Side-chain changes in a nanobody modelled against a Geobacteraceae histidine kinase

The target was a histidine kinase from Geobacteraceae, possibly a single domain of the full protein.

Target sequence: MINGSSQAVAKVLVMDDDEMVRFVAGETLKRYGFEVEFANDGSQAVEIYREHHLAGAPFAAVILDLNIPGGMGGEEAMKRLLEIDPAAKGYVSSGRTDDPVMMDYQSFGFSGTIEKPYFYLNKERMEAFSKALHGTV

Starting nanobody (VHH, 119 residues): QVQLVESGGGLVQPGGSLRLSCAASGFTSSIDIMYWVRQAPGKGPEWLSHMRLDGGSTKYTDSVKGRFTISRDNAKNTLYLQMNSLKPDDTAVYYCVAEDRDEPPPFYWGQGTQVTVSS

Folding the sequences together gives this model.
């Protein structure tokens, strides 16, 4: 498509080191009309985000796994993303809803939470997520 | 009607093996992926493995790689999970799940089969 702003496909960056989580998230997001890119840890997510931001093609959202063994997790990644782009929309993802970051996500700079994998199974939640993001980019 | 019926669960000692089966019926042509999912007491569901029905990719969550193998018998329309080197942490209800690509997110779930790993 040559007419710039009218046909941009919203992109979501998914950061998780578990290949099944990336697979489920990716397949679900694609069915809702997103392009999806993946990162294995927070450092990679920050670099991918920076590249797209500098190229004028920012992600509509970033989904950040809270804990990455041996690497940068979602809390630190979100902090760095906001230093690059104060408008970055991050969603903290965890298999546990009782983590303090999940319970008080706004104070850590997140726009919302994703309880994996349950969120991707819920039609109402996915439709709201899709509607909110397709209207922003 | 899409129906998924799991079987093959039971009590097994640590280090043992089980083979789970999922008998599937009523699939439409838009059902293209099947999964094994487990839920342990007090924990959220864990998506263990998938198989694309067209013979494409399979993937495994880290906690089961090298120990569990997903497979399918197309003639019997049956999905399998071979579980080796079982650990107490594998104790859970195991579910077979099918995904229909035409209705997001249209997941069909079986009733589950209990696996208990205990000495």
């Amino acid at each position: 498509m040559i007419n710039g702003s009218s046909q941009a496909v919203a992109k979501v960056l998914v950061m998780d080191d578990d290949e099944m989580v990336r697979f489920v998230a990716g397949e679900t997001l694609k069915r809702y009309g997103f392009e999806v890119e993946f990162a294995n840890d927070g450092s990679q997510a920050v670099e991918i985000y920076r590249e797209h931001h500098l190229a004028g093609a920012p992600f509509a959202a970033v989904i950040l796994d809270l804990n990455i063994p041996g690497g940068m997790g979602g809390e630190e990644a979100m902090k760095r993303l906001l230093e690059i782009d104060p408008a970055a929309k991050g969603y903290v993802s965890s298999g546990r809803t009782d983590d303090p970051v999940m319970m008080d996500y706004q104070s850590f700079g997140f726009s919302g939470t994703i309880e994996k994998p349950y969120f991707y199974l819920n039609k109402e939640r996915m439709e709201a997520f899709s509607k909110a993001l397709h209207g922003t980019v | 009607q899409v129906q998924l019926v799991e079987s093959g669960g039971g009590l097994v000692q640590p280090g043992g093996s089980l083979r789970l089966s999922c008998a599937a019926s009523g699939f439409t042509s838009s059902i293209d992926i099947m999964y094994w999912v487990r839920q342990a007491p007090g924990k959220g569901p864990e998506w263990l493995s998938h198989m694309r029905l067209d013979g494409g990719s399979t993937k495994y969550t880290d906690s089961v790689k090298g120990r569990f193998t997903i497979s399918r018998d197309n003639a019997k329309n049956t999905l399998y999970l071979q579980m080796n080197s079982l650990k107490p942490d594998d104790t859970a209800v195991y579910y077979c799940v099918a995904e229909d690509r035409d209705e997001p997110p249209p997941f069909y779930w079986g009733q589950g089969t209990q696996v208990t790993v205990s000495s």

The site was largely helical. One stretch of the target presented nonpolar M20, F23 and V24 alongside E19, E27, T28, R31 and Y32, and a second contributed residues from P117 to M126, including L121 and K123. Numbering is sequential along each chain and follows no antibody scheme.

All structures and effects on binding were computed, not measured. Each trial was compared with the working design, meaning the best so far, which was initially the starting nanobody.

In trial 1, R52->K in CDR2 came out behind in the prediction. The arginine had rested against target F23 and formed a salt bridge with E27, whereas the lysine variant could not be placed reliably. The charge was conserved, so arginine's reach or flat guanidinium group may have mattered.

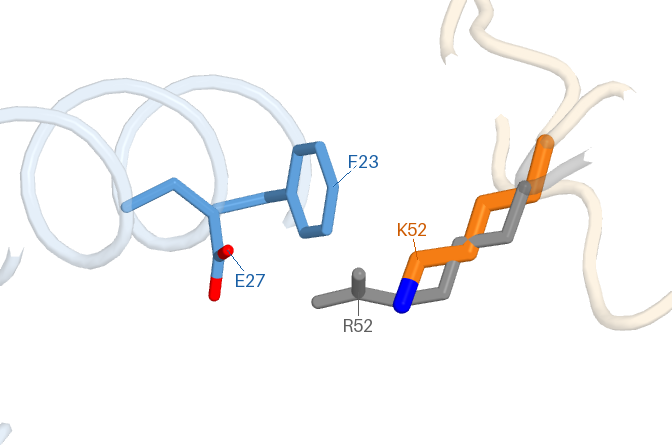
R52->K beside target F23 and E27, with the old side chain in gray, the new one in orange and target residues in blue. These views use one predicted model apiece and draw its polar contacts as dashes; the text goes by what most predictions agree on, which may be fewer bonds.

Trial 2 made the CDR3 change P104->S, which was inferior by the score. The proline had touched target R31 and Y32, with a backbone hydrogen bond to Y32. Serine is smaller and more flexible, but the variant's position was too uncertain to show what had been lost.

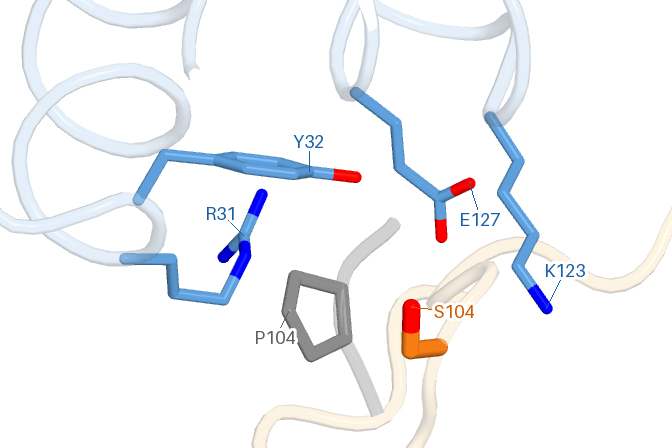
P104->S near target R31, Y32 and K123.

Trial 3 combined E99->M/F107->Y in CDR3 and was predicted to strengthen binding greatly. Methionine replaced a salt bridge to target R31 with packing along E27 and R31. Tyrosine kept the ring contact with target L121 and added a hydrogen bond to T28. Binder I33 also reached target E27, while P104 lost its backbone hydrogen bond. Either change, or both, could have produced the gain, and the pair entered the working design.

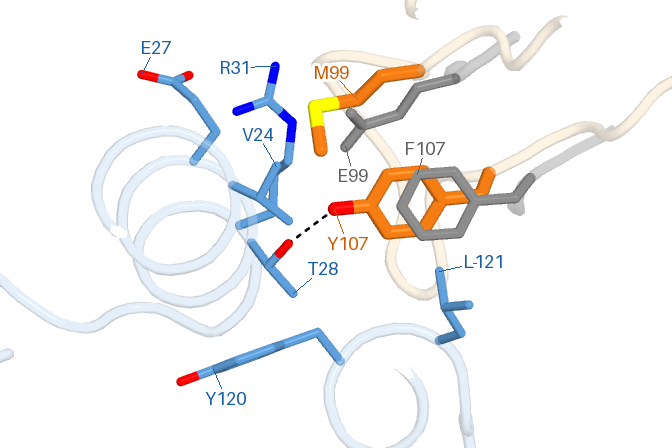
E99->M/F107->Y with target E27, T28, R31 and L121.

Trial 4, P104->R, scored about level with the working design and was not adopted. Like proline, arginine lay against target Y32, and it added a hydrogen bond to the backbone of target R31. That bond may have offset the loss of proline's rigidity.

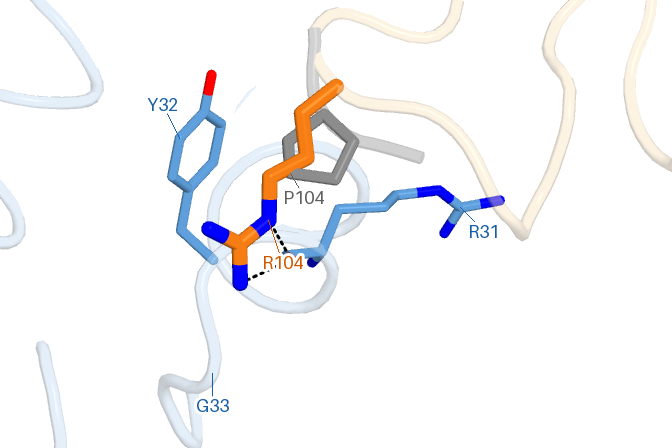
P104->R next to target R31 and Y32.

In trial 5, Y107->N was predicted to weaken binding. Tyrosine had engaged both target T28 and L121, but the short amide made no lasting contact. Binder K59 and M99 also lost their packing on target F23 and E27, respectively, although W47 gained M20. Hydrogen-bonding capacity was apparently of little use without the ring's length and surface.

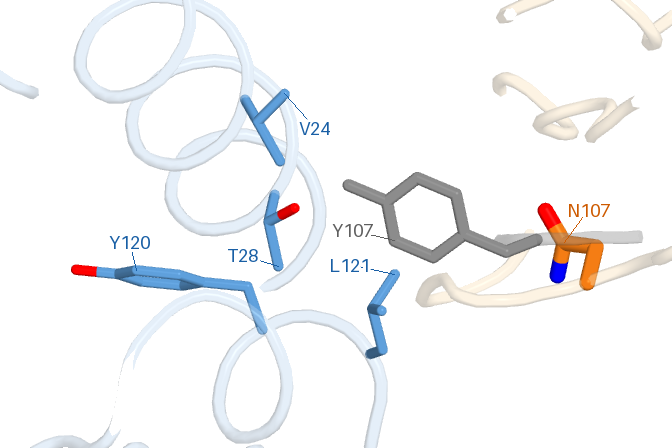
Y107->N near target T28 and L121.

Trial 6 paired D100->S/Y107->R in CDR3 and came out far behind in the prediction. No dependable binding arrangement emerged. Binder D100 had bonded to target R31 through its backbone, which serine could in principle also do. A charge replacing the ring beside nonpolar target L121 was a plausible cause, but the changes were not separated.

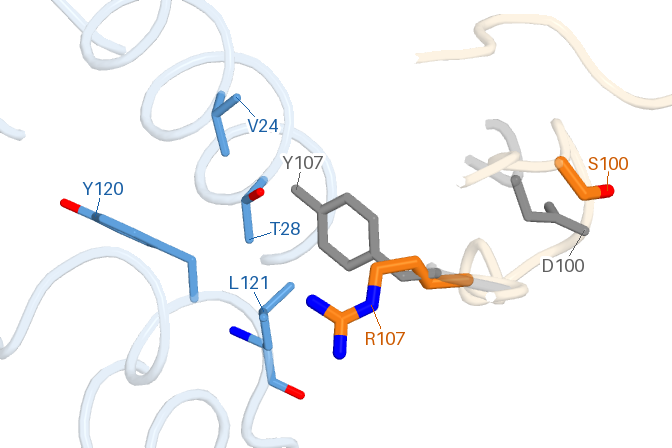
D100->S/Y107->R laid onto the earlier design's pose, with target V24, T28, Y120 and L121.

In trial 7, D32->M/Y107->K was far inferior by the score, and the complex was again uncertain. The CDR1 change removed the acid that had paired with target R31, while lysine replaced the ring that had met T28 and L121. Either loss could have been responsible.

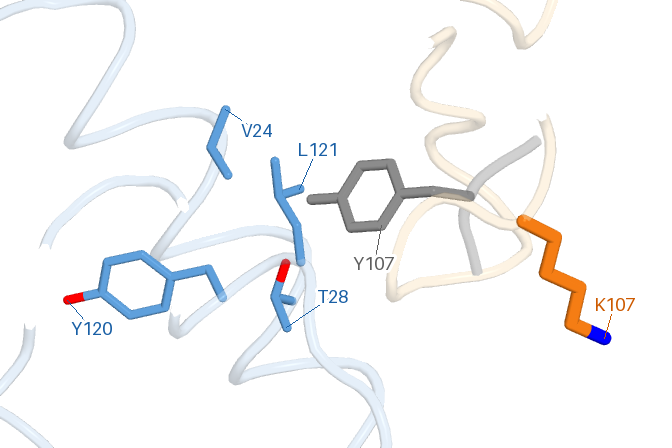
Y107->K near target V24, T28, Y120 and L121.

For trial 8, R52->K/Y107->T, the prediction was much weaker binding. Lysine still touched target F23 but formed no salt bridge with E27, and threonine only grazed L121, without bonding to T28. Binder Y35 and T61 lost target M20 and K59 lost F23, while W47 gained M20. The result agreed with trials 1 and 5, where shorter replacements at each position had also fallen behind.

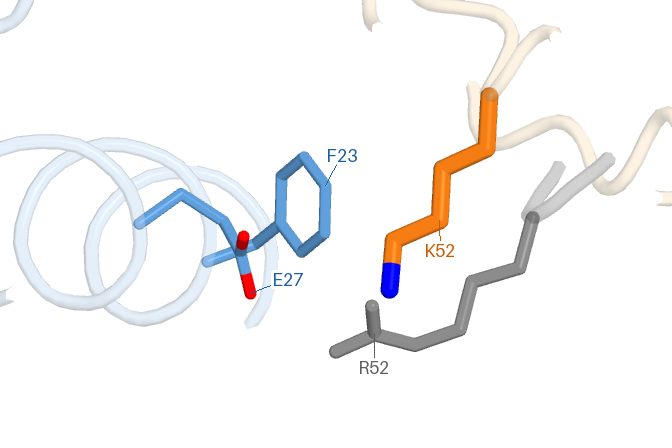
R52->K beside target F23 and E27.

Trial 9, H50->I in CDR2, left predicted binding essentially unchanged and was not kept. Isoleucine covered target M20 and F23 as histidine had, suggesting that packing mattered more here than the imidazole's polarity. Binder W47 gained target M20 as Y35 lost it, and contacts of binder K59 with E19 and T61 with D18 disappeared.

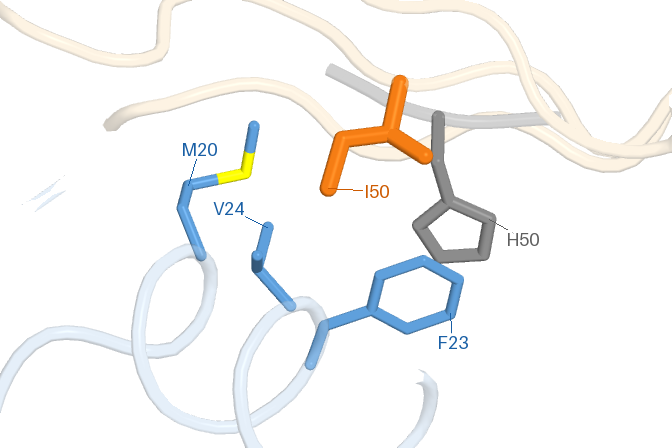
H50->I against target M20, F23 and V24.

In trial 10, the CDR3 pair P105->I/Y107->F came out behind in the prediction. Isoleucine retained proline's contact with target K123, and binder W47 gained M20. Phenylalanine stayed against target L121 but lacked the hydroxyl to bond with T28. This was consistent with a useful role for that bond, although removing the proline could also have been costly.

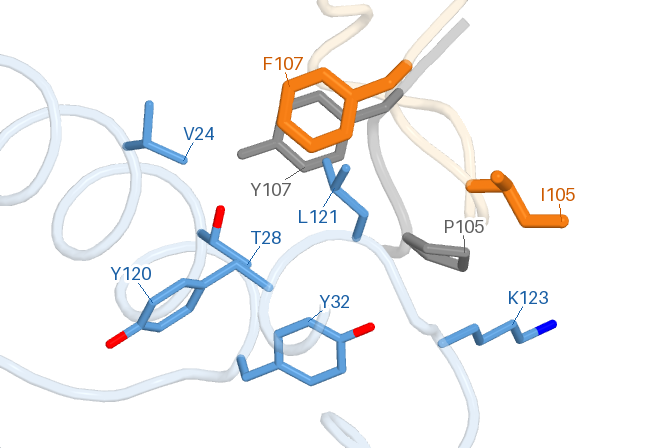
P105->I/Y107->F with target T28, Y32, L121 and K123.

Trial 11 introduced P104->I/Y107->H and was far inferior by the score. Isoleucine kept the contact with target Y32, which binder P106 now also touched. Histidine lay against target T28 and L121 without a hydrogen bond, perhaps because it was too short. Binder Y35, K59 and T61 lost contacts with target M20, F23 and D18, respectively, so the disturbance extended beyond CDR3.

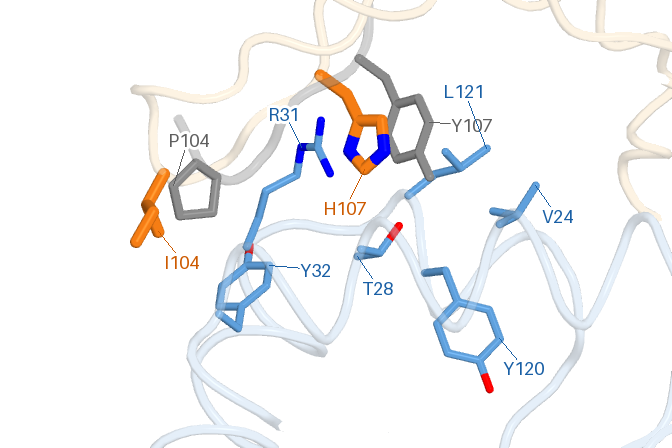
P104->I/Y107->H with target T28, R31, Y32 and L121.

In trial 12, P105->R was predicted to weaken binding sharply. The proline had sat against target K123, and the arginine variant found no reliable placement. Repulsion from that lysine, a looser loop or both may have contributed.

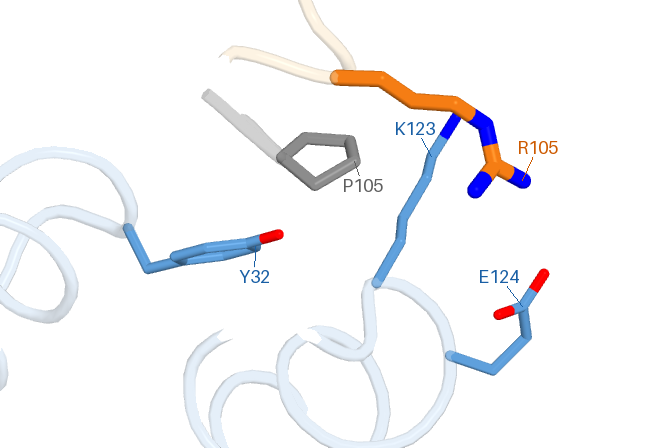
P105->R near target Y32, K123 and E124.

Trial 13 tested P104->I alone, and it came out behind in the prediction. Contact with target Y32 persisted, and the only loss was between binder framework P45 and target P117. The contacts explained little, but isoleucine offered neither proline's backbone constraint nor the hydrogen bond that arginine had made.

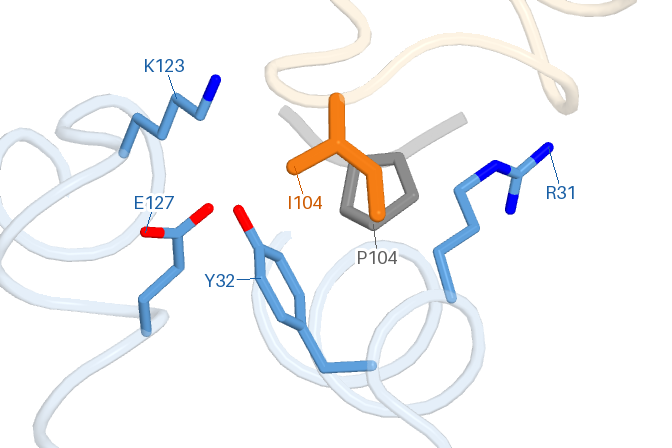
P104->I near target R31, Y32 and K123.

In trial 14, Y35->S in CDR1 was far superior by the score and was carried into the working design. Tyrosine had packed against target M20 and F23, whereas serine hardly reached F23. Binder framework W47 now met both residues, suggesting that removing the bulky ring let the tryptophan settle onto this nonpolar patch. The gain came despite lost packing between binder W47, R52 and K59 and target P117, F23 and E19, respectively. Binder D32 also moved near the like-charged target E27.

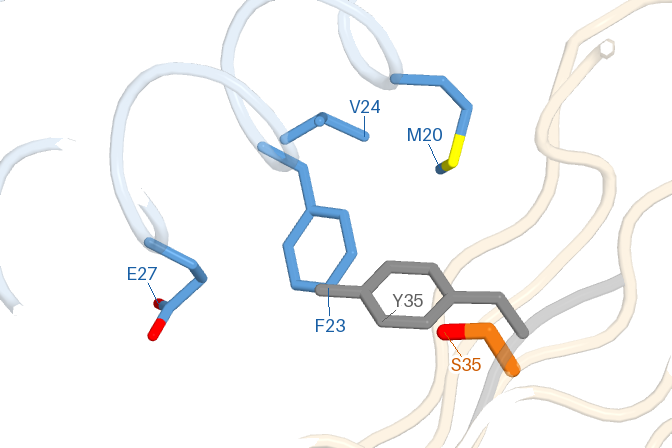
Y35->S with target M20, F23, V24 and E27.

Trial 15 applied P104->I to this new working design, where it was predicted to weaken binding greatly. Isoleucine again touched target Y32, but neighbouring binder P105 left T28 and Y32 for K123. Binder M99 and P106 gained contacts with target E27 and R31, respectively, and D32 moved away from E27, yet these shifts did not compensate. P104 probably helped hold the loop in a shape that seated P105.

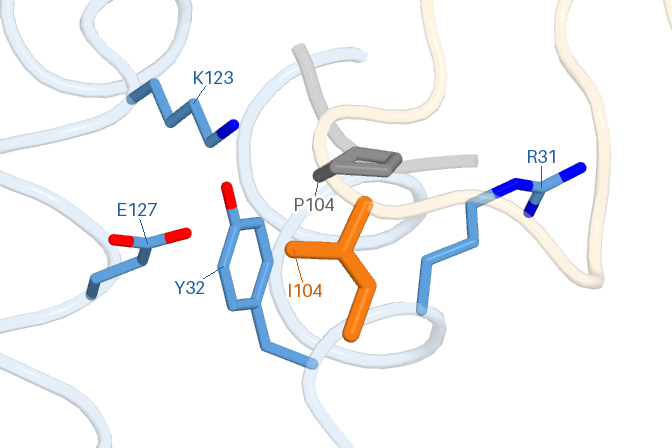
P104->I in the S35 design, near target R31, Y32 and K123.

The best design overall was that of trial 14, carrying Y35->S/E99->M/F107->Y. It came out far ahead of the starting nanobody in the prediction, with a confidently modelled interface.

Final sequence: QVQLVESGGGLVQPGGSLRLSCAASGFTSSIDIMSWVRQAPGKGPEWLSHMRLDGGSTKYTDSVKGRFTISRDNAKNTLYLQMNSLKPDDTAVYYCVAMDRDEPPPYYWGQGTQVTVSS

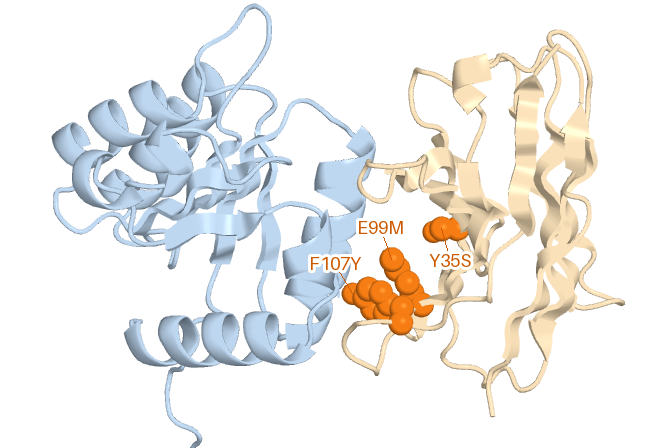
The final complex, with the target in pale blue, the binder in pale orange and the side chains that differ from the start as orange spheres.

The predictions favored a nonpolar core with polar contacts around it. Target M20, F23, V24 and L121 were covered by binder W47, with help from I33, H50, M99 and W109, while binder P45 met target P117 and Y118. Isoleucine served about as well as histidine at binder position 50, and a small serine was much preferred to tyrosine at 35. Position 107 favored tyrosine, whose ring packed against target L121 and R31 while its hydroxyl reached T28. Around this core, binder R52, D32 and K59 paired with target E27, R31 and E19, respectively, and prolines 104 and 105 lay against target Y32.

The predictions argued against lysine at binder position 52, serine or isoleucine at 104, and arginine at 105 near target K123. Arginine was tolerated at 104 but brought no gain. Every variant that gave up Y107 fell behind, although only asparagine was tested alone. For this target, the modelling favored keeping that tyrosine and the two prolines, matching the surrounding charges, and leaving room for W47 on the nonpolar patch.